# Editing a minibinder against an N-acetyltransferase domain-containing protein

The target is an N-acetyltransferase domain-containing protein from the Terrabacteria group.

Target sequence: MKIVYATESDYEYIRDRDHHILESLISTKIKQKEIFILRNADDSRIGWLRYGYFWDNTPFMNMIRINEKHRGNGVGKQVVLFWENDMKQKGFDLVMTSTLSNEDAQHFYRKLGYRDAGCLLLRNEPLEILFTKALL

Starting binder: NIDIAEVRAKIAEIEALLATGKFTSHEQRNLERYLRGMQKLLAKLKKEGPSPELTQRGKDILELHEPKLEQAKEIAAQ

Computed backbone of the complex, before any changes:
């Protein structure tokens, strides 16, 4: 598996699959190197990671998606650790993410050393857990 | 494109700005993030030598942090 920056050739792939980002922002995030594409050994796309900056200065992972047939065997862990190391090499010592309190993803992040750092109480939604992790 | 002397010069520039004490906590943390990125790049360059990968990492660090450095230089010059 390879993890590479998205390019404009990945625009339609992201547009068609990432339903949380405004379409008008996809090219901007590609230009800012805020989207990674996960590629199989045959160069096929198997998922993506999209992040941004909380407070404009703290990396925040907004989306990680891995194709169903490639899930398991530590792929999610490998992708998150890759992103954390990329941020660390760029001088960041703290990263963030979030998940809904009714989703099993919270256990995945806690096993990776993320700590509860607050919550969002959004109308008609389960509580959203905010996570932080110090990069040492 | 990226060599040890250029990275060291950038480190010295950031350290000099931090030493002025003219920054808010948020401004200081931005400079410290930049400093850490350049210090890690320097360590890699010393250990592994130059490479296209390390050149690209240097460009990425500059692109992320140089706008805040330019703002800091303006603050310090007042």
């Amino acid at each position: 598996m390879k993890i590479v920056y998205a390019t404009e050739s990945d625009y339609e792939y992201i547009r068609d699959r990432d339903h949380h980002i405004l379409e008008s922002l996809i090219s901007t995030k590609i230009k800012q190197k805020e989207i990674f594409i996960l590629r199989n050994a045959d160069d096929s796309r198997i998922g993506w990671l999209r992040y941004g900056y909380f407070w404009d200065n703290t990396p925040f992972m907004n989306m990680i998606r891995i194709n169903e047939k490639h899930r398991g065997n530590g792929v999610g862990k490998q992708v998150v650790l890759f992103w954390e190391n990329d941020m660390k090499q760029k001088g960041f010592d703290l990263v963030m993410t979030s998940t809904l309190s009714n989703e099993d993803a919270q256990h995945f992040y806690r096993k990776l050393g993320y700590r509860d750092a607050g919550c969002l109480l959004l109308r008609n939604e389960p509580l959203e857990i905010l996570f932080t992790k110090a990069l040492l | 494109n990226i060599d040890i002397a250029e990275v060291r010069a950038k480190i010295a520039e950031i350290e000099a700005l931090l030493a002025t004490g003219k920054f808010t906590s948020h401004e200081q943390r931005n400079l410290e993030r930049y400093l850490r990125g350049m210090q890690k790049l320097l360590a890699k360059l010393k250990k592994e030598g130059p490479s296209p990968e390390l050149t690209q990492r240097g460009k990425d660090i500059l692109e992320l942090h140089e706008p805040k450095l330019e703002q800091a230089k303006e603050i310090a010059a007042q």

Every structure and outcome here is computed, and none rests on a binding measurement.

## R57L

What happens when leucine replaces an arginine on the binder's third helix?

Prediction: Computed binding holds steady, and the start remains the working design. Binder Arg57 hydrogen-bonds to target Gln89 and rests against it. Leucine gives up the bond but touches both Gln89 and Lys90, while binder Lys44 also reaches Gln89, so added packing may offset the loss.

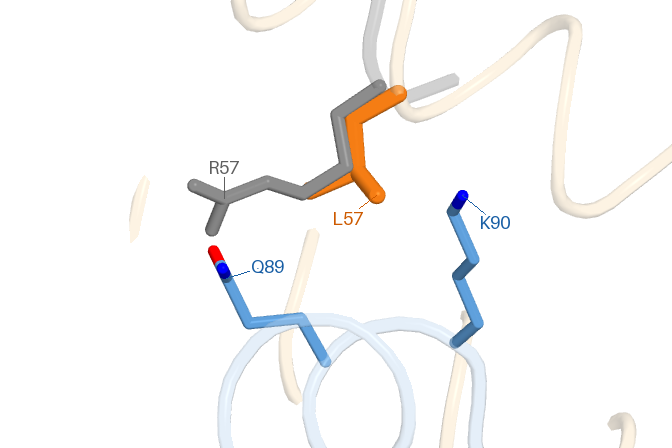
R57L beside target Gln89 and Lys90, with the old side chain gray, the new one orange and target residues blue. Throughout, dashed lines are the polar contacts of just the one model drawn; a bond that most other predictions lack is treated as absent in the text.

## K40Y+L64D

How does a mutant fare with tyrosine on helix 2 and aspartate on helix 3?

Prediction: It scores far below the working design, with no reliable bound arrangement. Binder Lys40 originally lies against target Lys88 and Gln89, and binder Leu64 against target Lys90. Burying a charge at 64 could be costly, but either edit may be responsible.

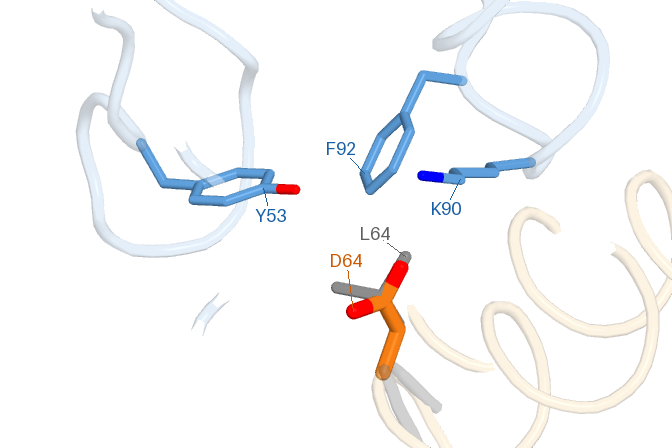
L64D overlaid on the earlier design's pose, near target Tyr53, Lys90 and Phe92.

## L64M

Can one hydrophobic side chain stand in for another?

Prediction: Computed binding goes down sharply. Leucine's contact with target Lys90 gives way to a complex that cannot be modelled with confidence. Methionine is longer, unbranched and more flexible, so shape seems to matter here.

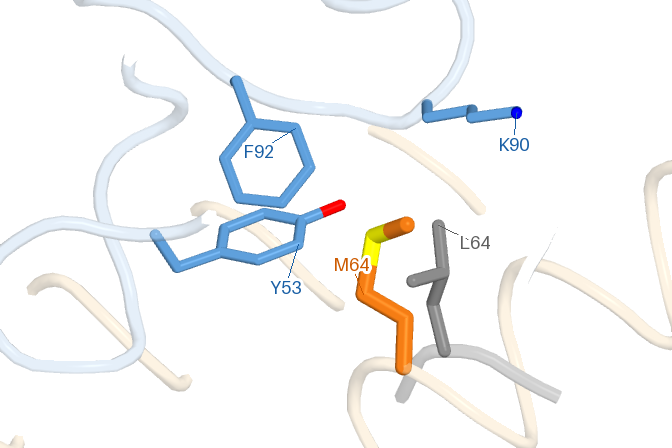
L64M with target Tyr53, Lys90 and Phe92.

## R33Q

What does a shorter, neutral side chain do at position 33 on helix 2?

Prediction: Computed binding goes up, and this mutant becomes the working design. Arginine leans on target Asn57 and Phe92. Glutamine hydrogen-bonds to the Asn57 backbone and fits against Gly91 and Phe92.

Nearby, binder Arg29 gains a hydrogen bond to target Thr58 and a salt bridge with Asp93, and binder Asn30 bonds to target Asn57. This network plausibly outweighs the bond lost between binder Asp60 and target Tyr5.

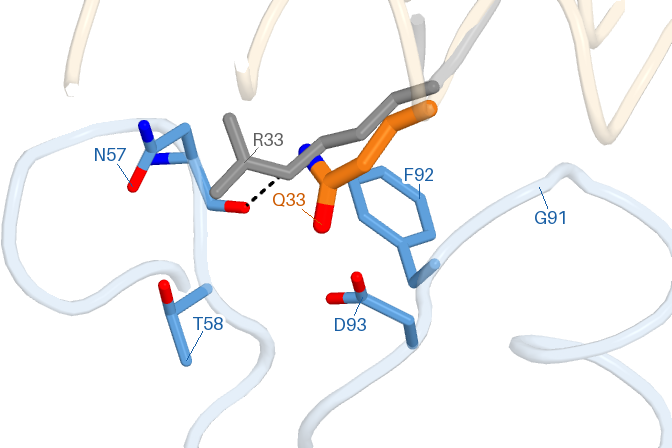
R33Q among target Asn57, Thr58, Gly91, Phe92 and Asp93.

## H26N+L64I

What follows from asparagine on helix 2 and a leucine isomer on helix 3?

Prediction: The pair scores above the working design and is carried forward. Binder His26 has no stable partner, whereas asparagine hydrogen-bonds to target Asn57. Isoleucine keeps the contacts leucine now makes with target Lys90 and Phe92, and binder Lys68 gains a bond to the target's Asp56 backbone. The two edits' contributions cannot be separated.

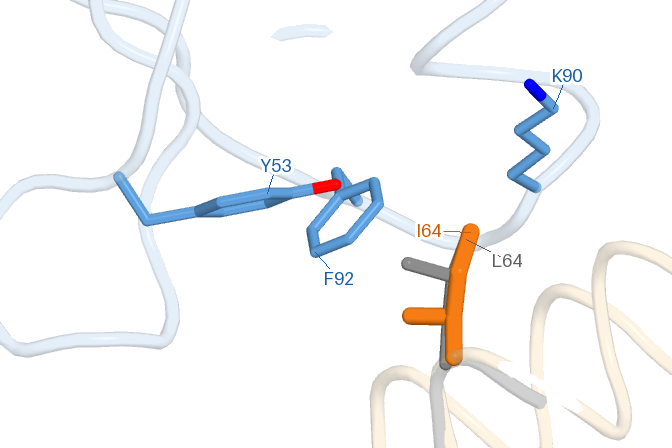
L64I next to target Tyr53, Lys90 and Phe92.

## Q33F

How does an aromatic ring suit position 33?

Prediction: Computed binding goes down. Phenylalanine covers target Asn57, Gly91 and Phe92 but cannot make glutamine's backbone hydrogen bond. Binder Arg29 also loses its bonds to target Asn57 and Thr58. A new salt bridge from binder Glu63 to target Lys33 apparently does not compensate.

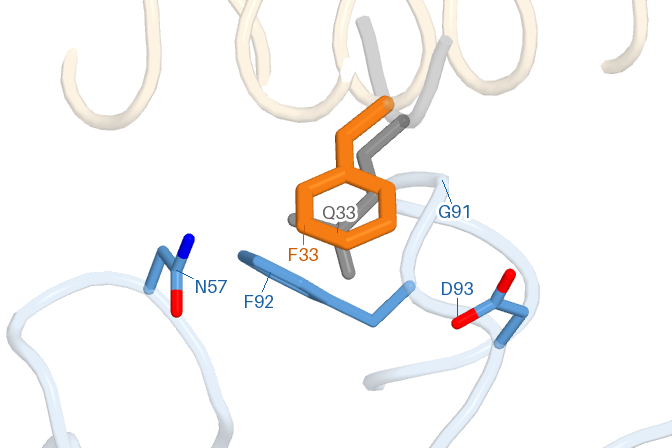
Q33F with target Asn57, Gly91, Phe92 and Asp93.

## Q33M+K44R

What about methionine at 33, with arginine farther along helix 2?

Prediction: The mutant scores about level with the working design, which stays. Methionine lacks the backbone bond but spreads over target Asn57, Gly91, Phe92 and Asp93, perhaps making up the difference. Binder Arg36 loses its salt bridge with Asp93. Either side chain at 44 only grazes target Gln89.

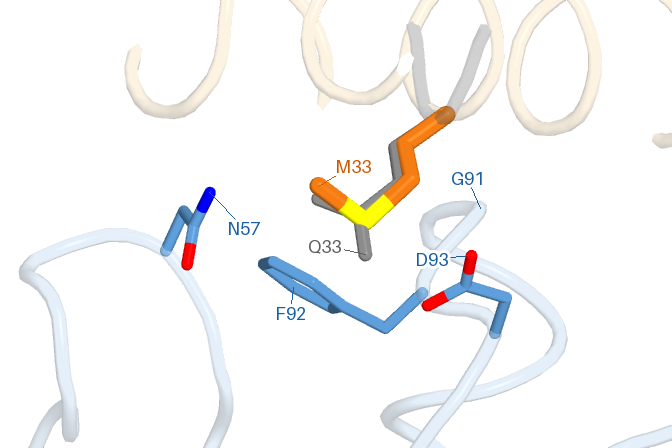
Q33M with target Asn57, Gly91, Phe92 and Asp93.

## Q33R+G37N

What if arginine returns to 33 and asparagine replaces a glycine one turn away?

Prediction: Computed binding goes down steeply, and no trustworthy complex emerges. Binder Gly37 sits just within reach of target Gln89, Lys90 and Gly91, so a side chain there may crowd the surface. Glutamine is removed too, leaving the cause uncertain.

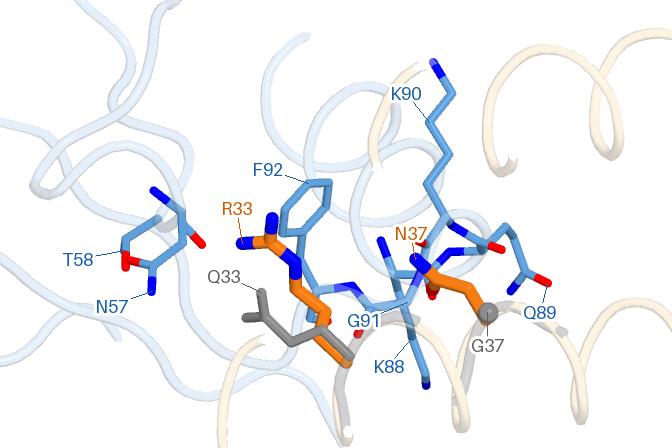
Q33R+G37N overlaid on the earlier design's pose, near target Asn57, Thr58 and Lys88 through Phe92.

## R29N

What comes of shortening Arg29 on the binder's second helix?

Prediction: Computed binding is essentially unchanged, and arginine stays. Asparagine merely brushes target Asn57, giving up hydrogen bonds to Asn57 and Thr58 and the salt bridge with Asp93. The contacts do not explain this tolerance, though exposed polar pairs often gain little over bonding to water.

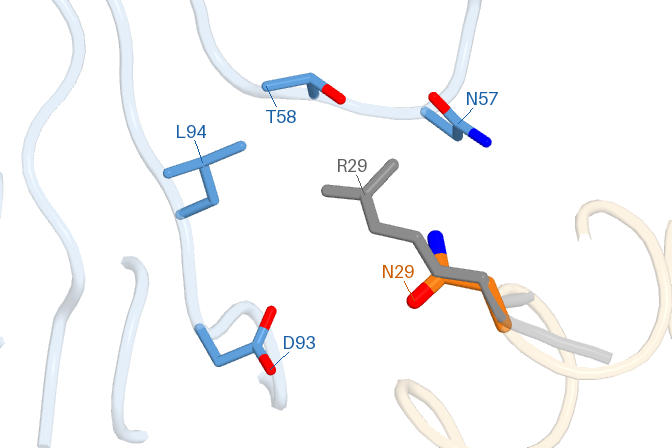
R29N near target Asn57, Thr58, Asp93 and Leu94.

## N30M+R57K

How do methionine on helix 2 and lysine on helix 3 perform together?

Prediction: They score well below the working design. Methionine touches target Asn57 without the hydrogen bond that binder Asn30 makes, and binder Arg29 loses its bond there too. Lysine fails to keep binder Arg57's contact with target Gln89. Both helices lose contacts, so either edit could matter.

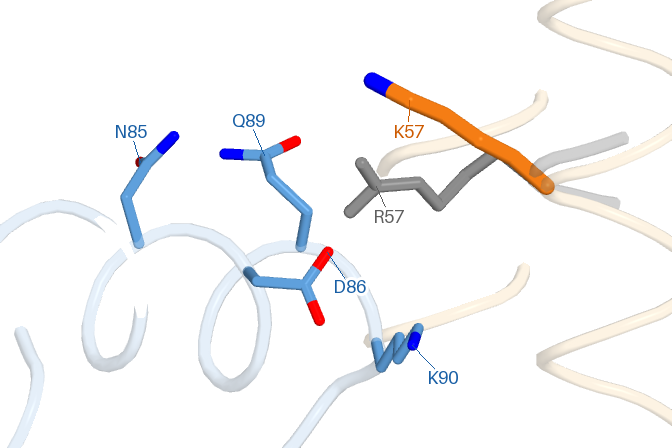
R57K near target Asn85, Asp86, Gln89 and Lys90.

## K44R+K68R

Are lysine and arginine interchangeable at these sites on helices 2 and 3?

Prediction: Computed binding goes down. Binder position 44 still just skims target Gln89. Arginine at 68 keeps the bond to the target's Asp56 backbone and adds contact with Asn57. These contacts offer no clear reason for the decline.

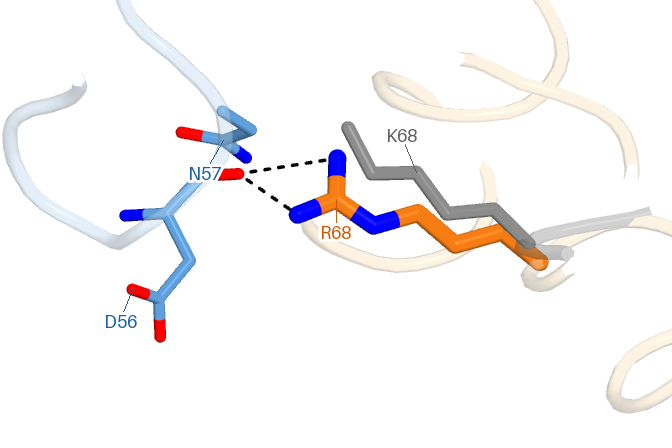
K68R beside target Asp56 and Asn57.

## R29N+I64Q

What happens with amide side chains at both 29 and 64?

Prediction: The mutant scores far below the working design. Asparagine again sheds binder Arg29's polar contacts. Glutamine at 64 hydrogen-bonds to target Tyr53 and still touches Phe92, but abandons isoleucine's contact with Lys90. Since R29N alone is neutral, I64Q is the likelier cause, suggesting that a hydrogen bond cannot replace branched, nonpolar packing here.

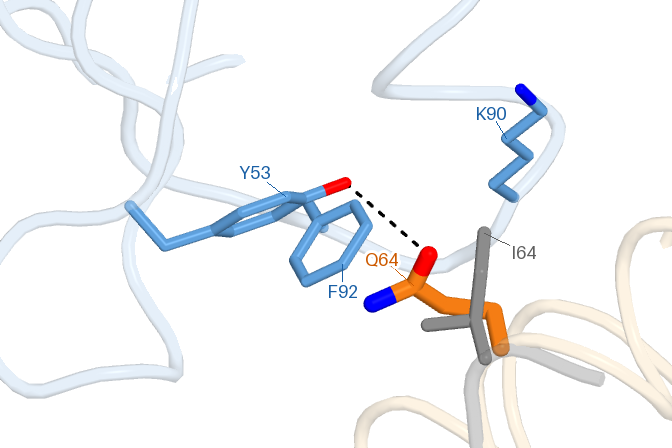
I64Q with target Tyr53, Lys90 and Phe92.

## N26M+R29F

How do two hydrophobic residues fare early in helix 2?

Prediction: Down goes computed binding. Methionine scarcely reaches target Asn57, to which binder Asn26 hydrogen-bonds. Phenylalanine rests on Asn57 without arginine's bonds or salt bridge. Losing those is tolerated in R29N, so the cost may come from the ring itself or from the edit at 26.

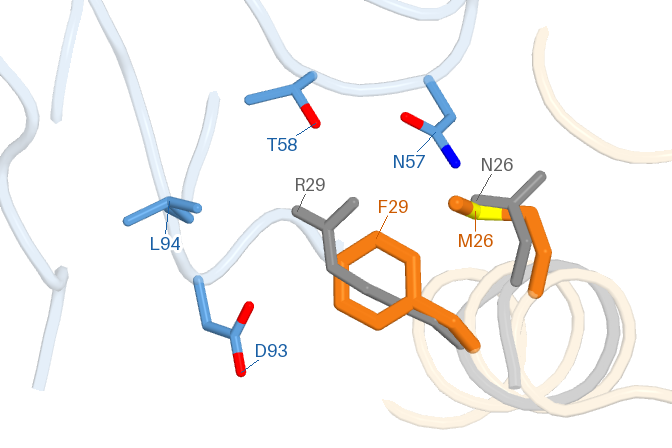
N26M+R29F near target Asn57, Thr58, Asp93 and Leu94.

## Q33V+K68N

What is the effect of a shorter side chain on each of helices 2 and 3?

Prediction: Computed binding goes down by a wide margin. Valine still meets target Gly91 and Phe92 but cannot bond to the Asn57 backbone, and asparagine at 68 loses the link to target Asp56. Binder Asn26 and Arg29 lose their hydrogen bonds too, suggesting that this whole polar patch loosens.

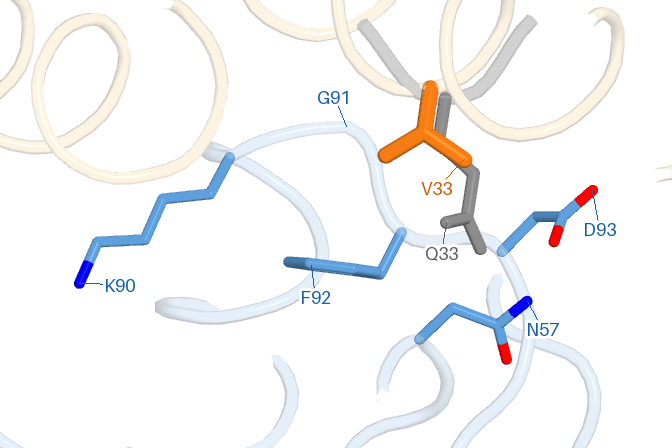
Q33V among target Asn57 and Lys90 through Asp93.

## Q33R

What does restoring arginine at 33 do by itself?

Prediction: It scores below the working design. Arginine keeps glutamine's contacts and adds a salt bridge with target Asp93, but binder Arg29 loses that same partner, along with Asn57 and Thr58. The two arginines may crowd or repel each other. The decline is milder than with Q33R+G37N, which points to an extra cost from G37N.

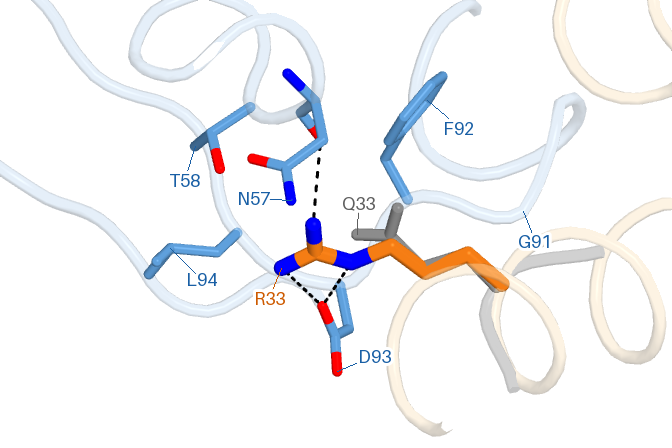
Q33R with target Asn57, Thr58 and Gly91 through Leu94.

## N30Q+K40D

What results from a longer amide at 30 and a reversed charge at 40?

Prediction: The pair scores far below the working design. Glutamine touches target Asn57 without asparagine's hydrogen bond. Aspartate removes the like-charge pairing of binder Lys40 with target Lys88, yet finds no lasting contact, perhaps being too short. Binder Arg36 and Lys68 also lose their bonds to the target backbone. Neither edit can be singled out.

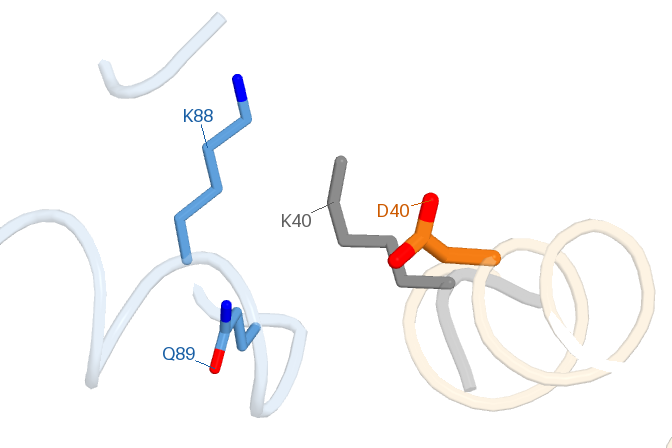
K40D near target Lys88 and Gln89.

## K40I+Q56D

How does isoleucine at 40 combine with aspartate on helix 3?

Prediction: Computed binding goes up, and both edits are kept. Isoleucine lies against target Lys88 and Gln89 without lysine's positive charge. Binder position 56 only brushes target Lys33 before and after, though aspartate could attract it from a distance.

Binder Gln33 gains packing and a backbone hydrogen bond with target Asp93, while binder Arg36 loses its Asp93 contacts and its bond to Gly91. Relief of repulsion is a plausible reason for the gain, but neither edit is tested alone.

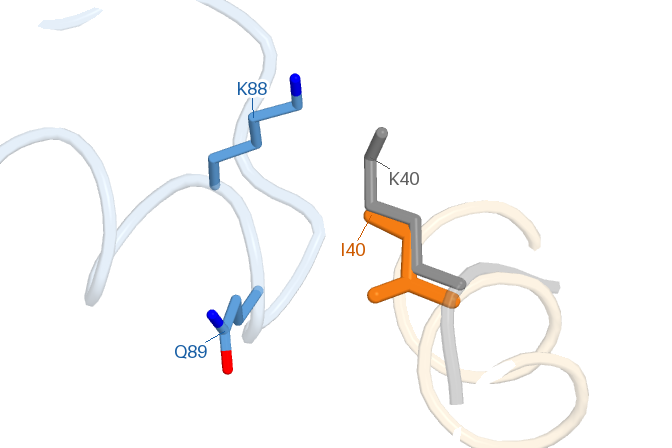
K40I beside target Lys88 and Gln89.

## The resulting design

The best design carries H26N+R33Q+K40I+Q56D+L64I. Its computed binding is far above the start's, and its interface is modelled with confidence.

Final binder: NIDIAEVRAKIAEIEALLATGKFTSNEQRNLEQYLRGMQILLAKLKKEGPSPELTDRGKDILEIHEPKLEQAKEIAAQ

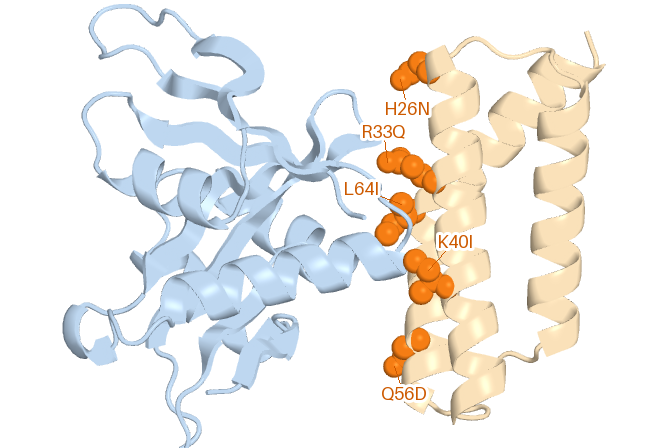
The whole final complex, with the target pale blue, the binder pale orange and side chains that differ from the start as orange spheres.

## What this target wants

The predictions favor two helices lying across the target's Lys88 to Asp93 stretch and the patch around Asn57. On binder helix 2, they favor glutamine at 33, bonding to backbone while resting on target Gly91 and Phe92. The best design also has asparagines at 26 and 30 to engage target Asn57, glycine at 37 and isoleucine at 40, though evidence for these comes from paired edits.

On helix 3, the predictions favor isoleucine or leucine at 64, against target Lys90 and Phe92. Binder Ile61 and His65 also meet Lys90, Asp60 pairs with target Lys33, and Lys68 bonds to the target's Asp56 backbone. Binder positions 29 and 57 allow some latitude, accepting asparagine and leucine respectively.

The predictions argue against arginine or phenylalanine at binder position 33 and methionine at 64. Less directly, they discourage polar residues at 64, asparagine at 37 and pairs of edits that strip hydrogen bonds from target Asn57.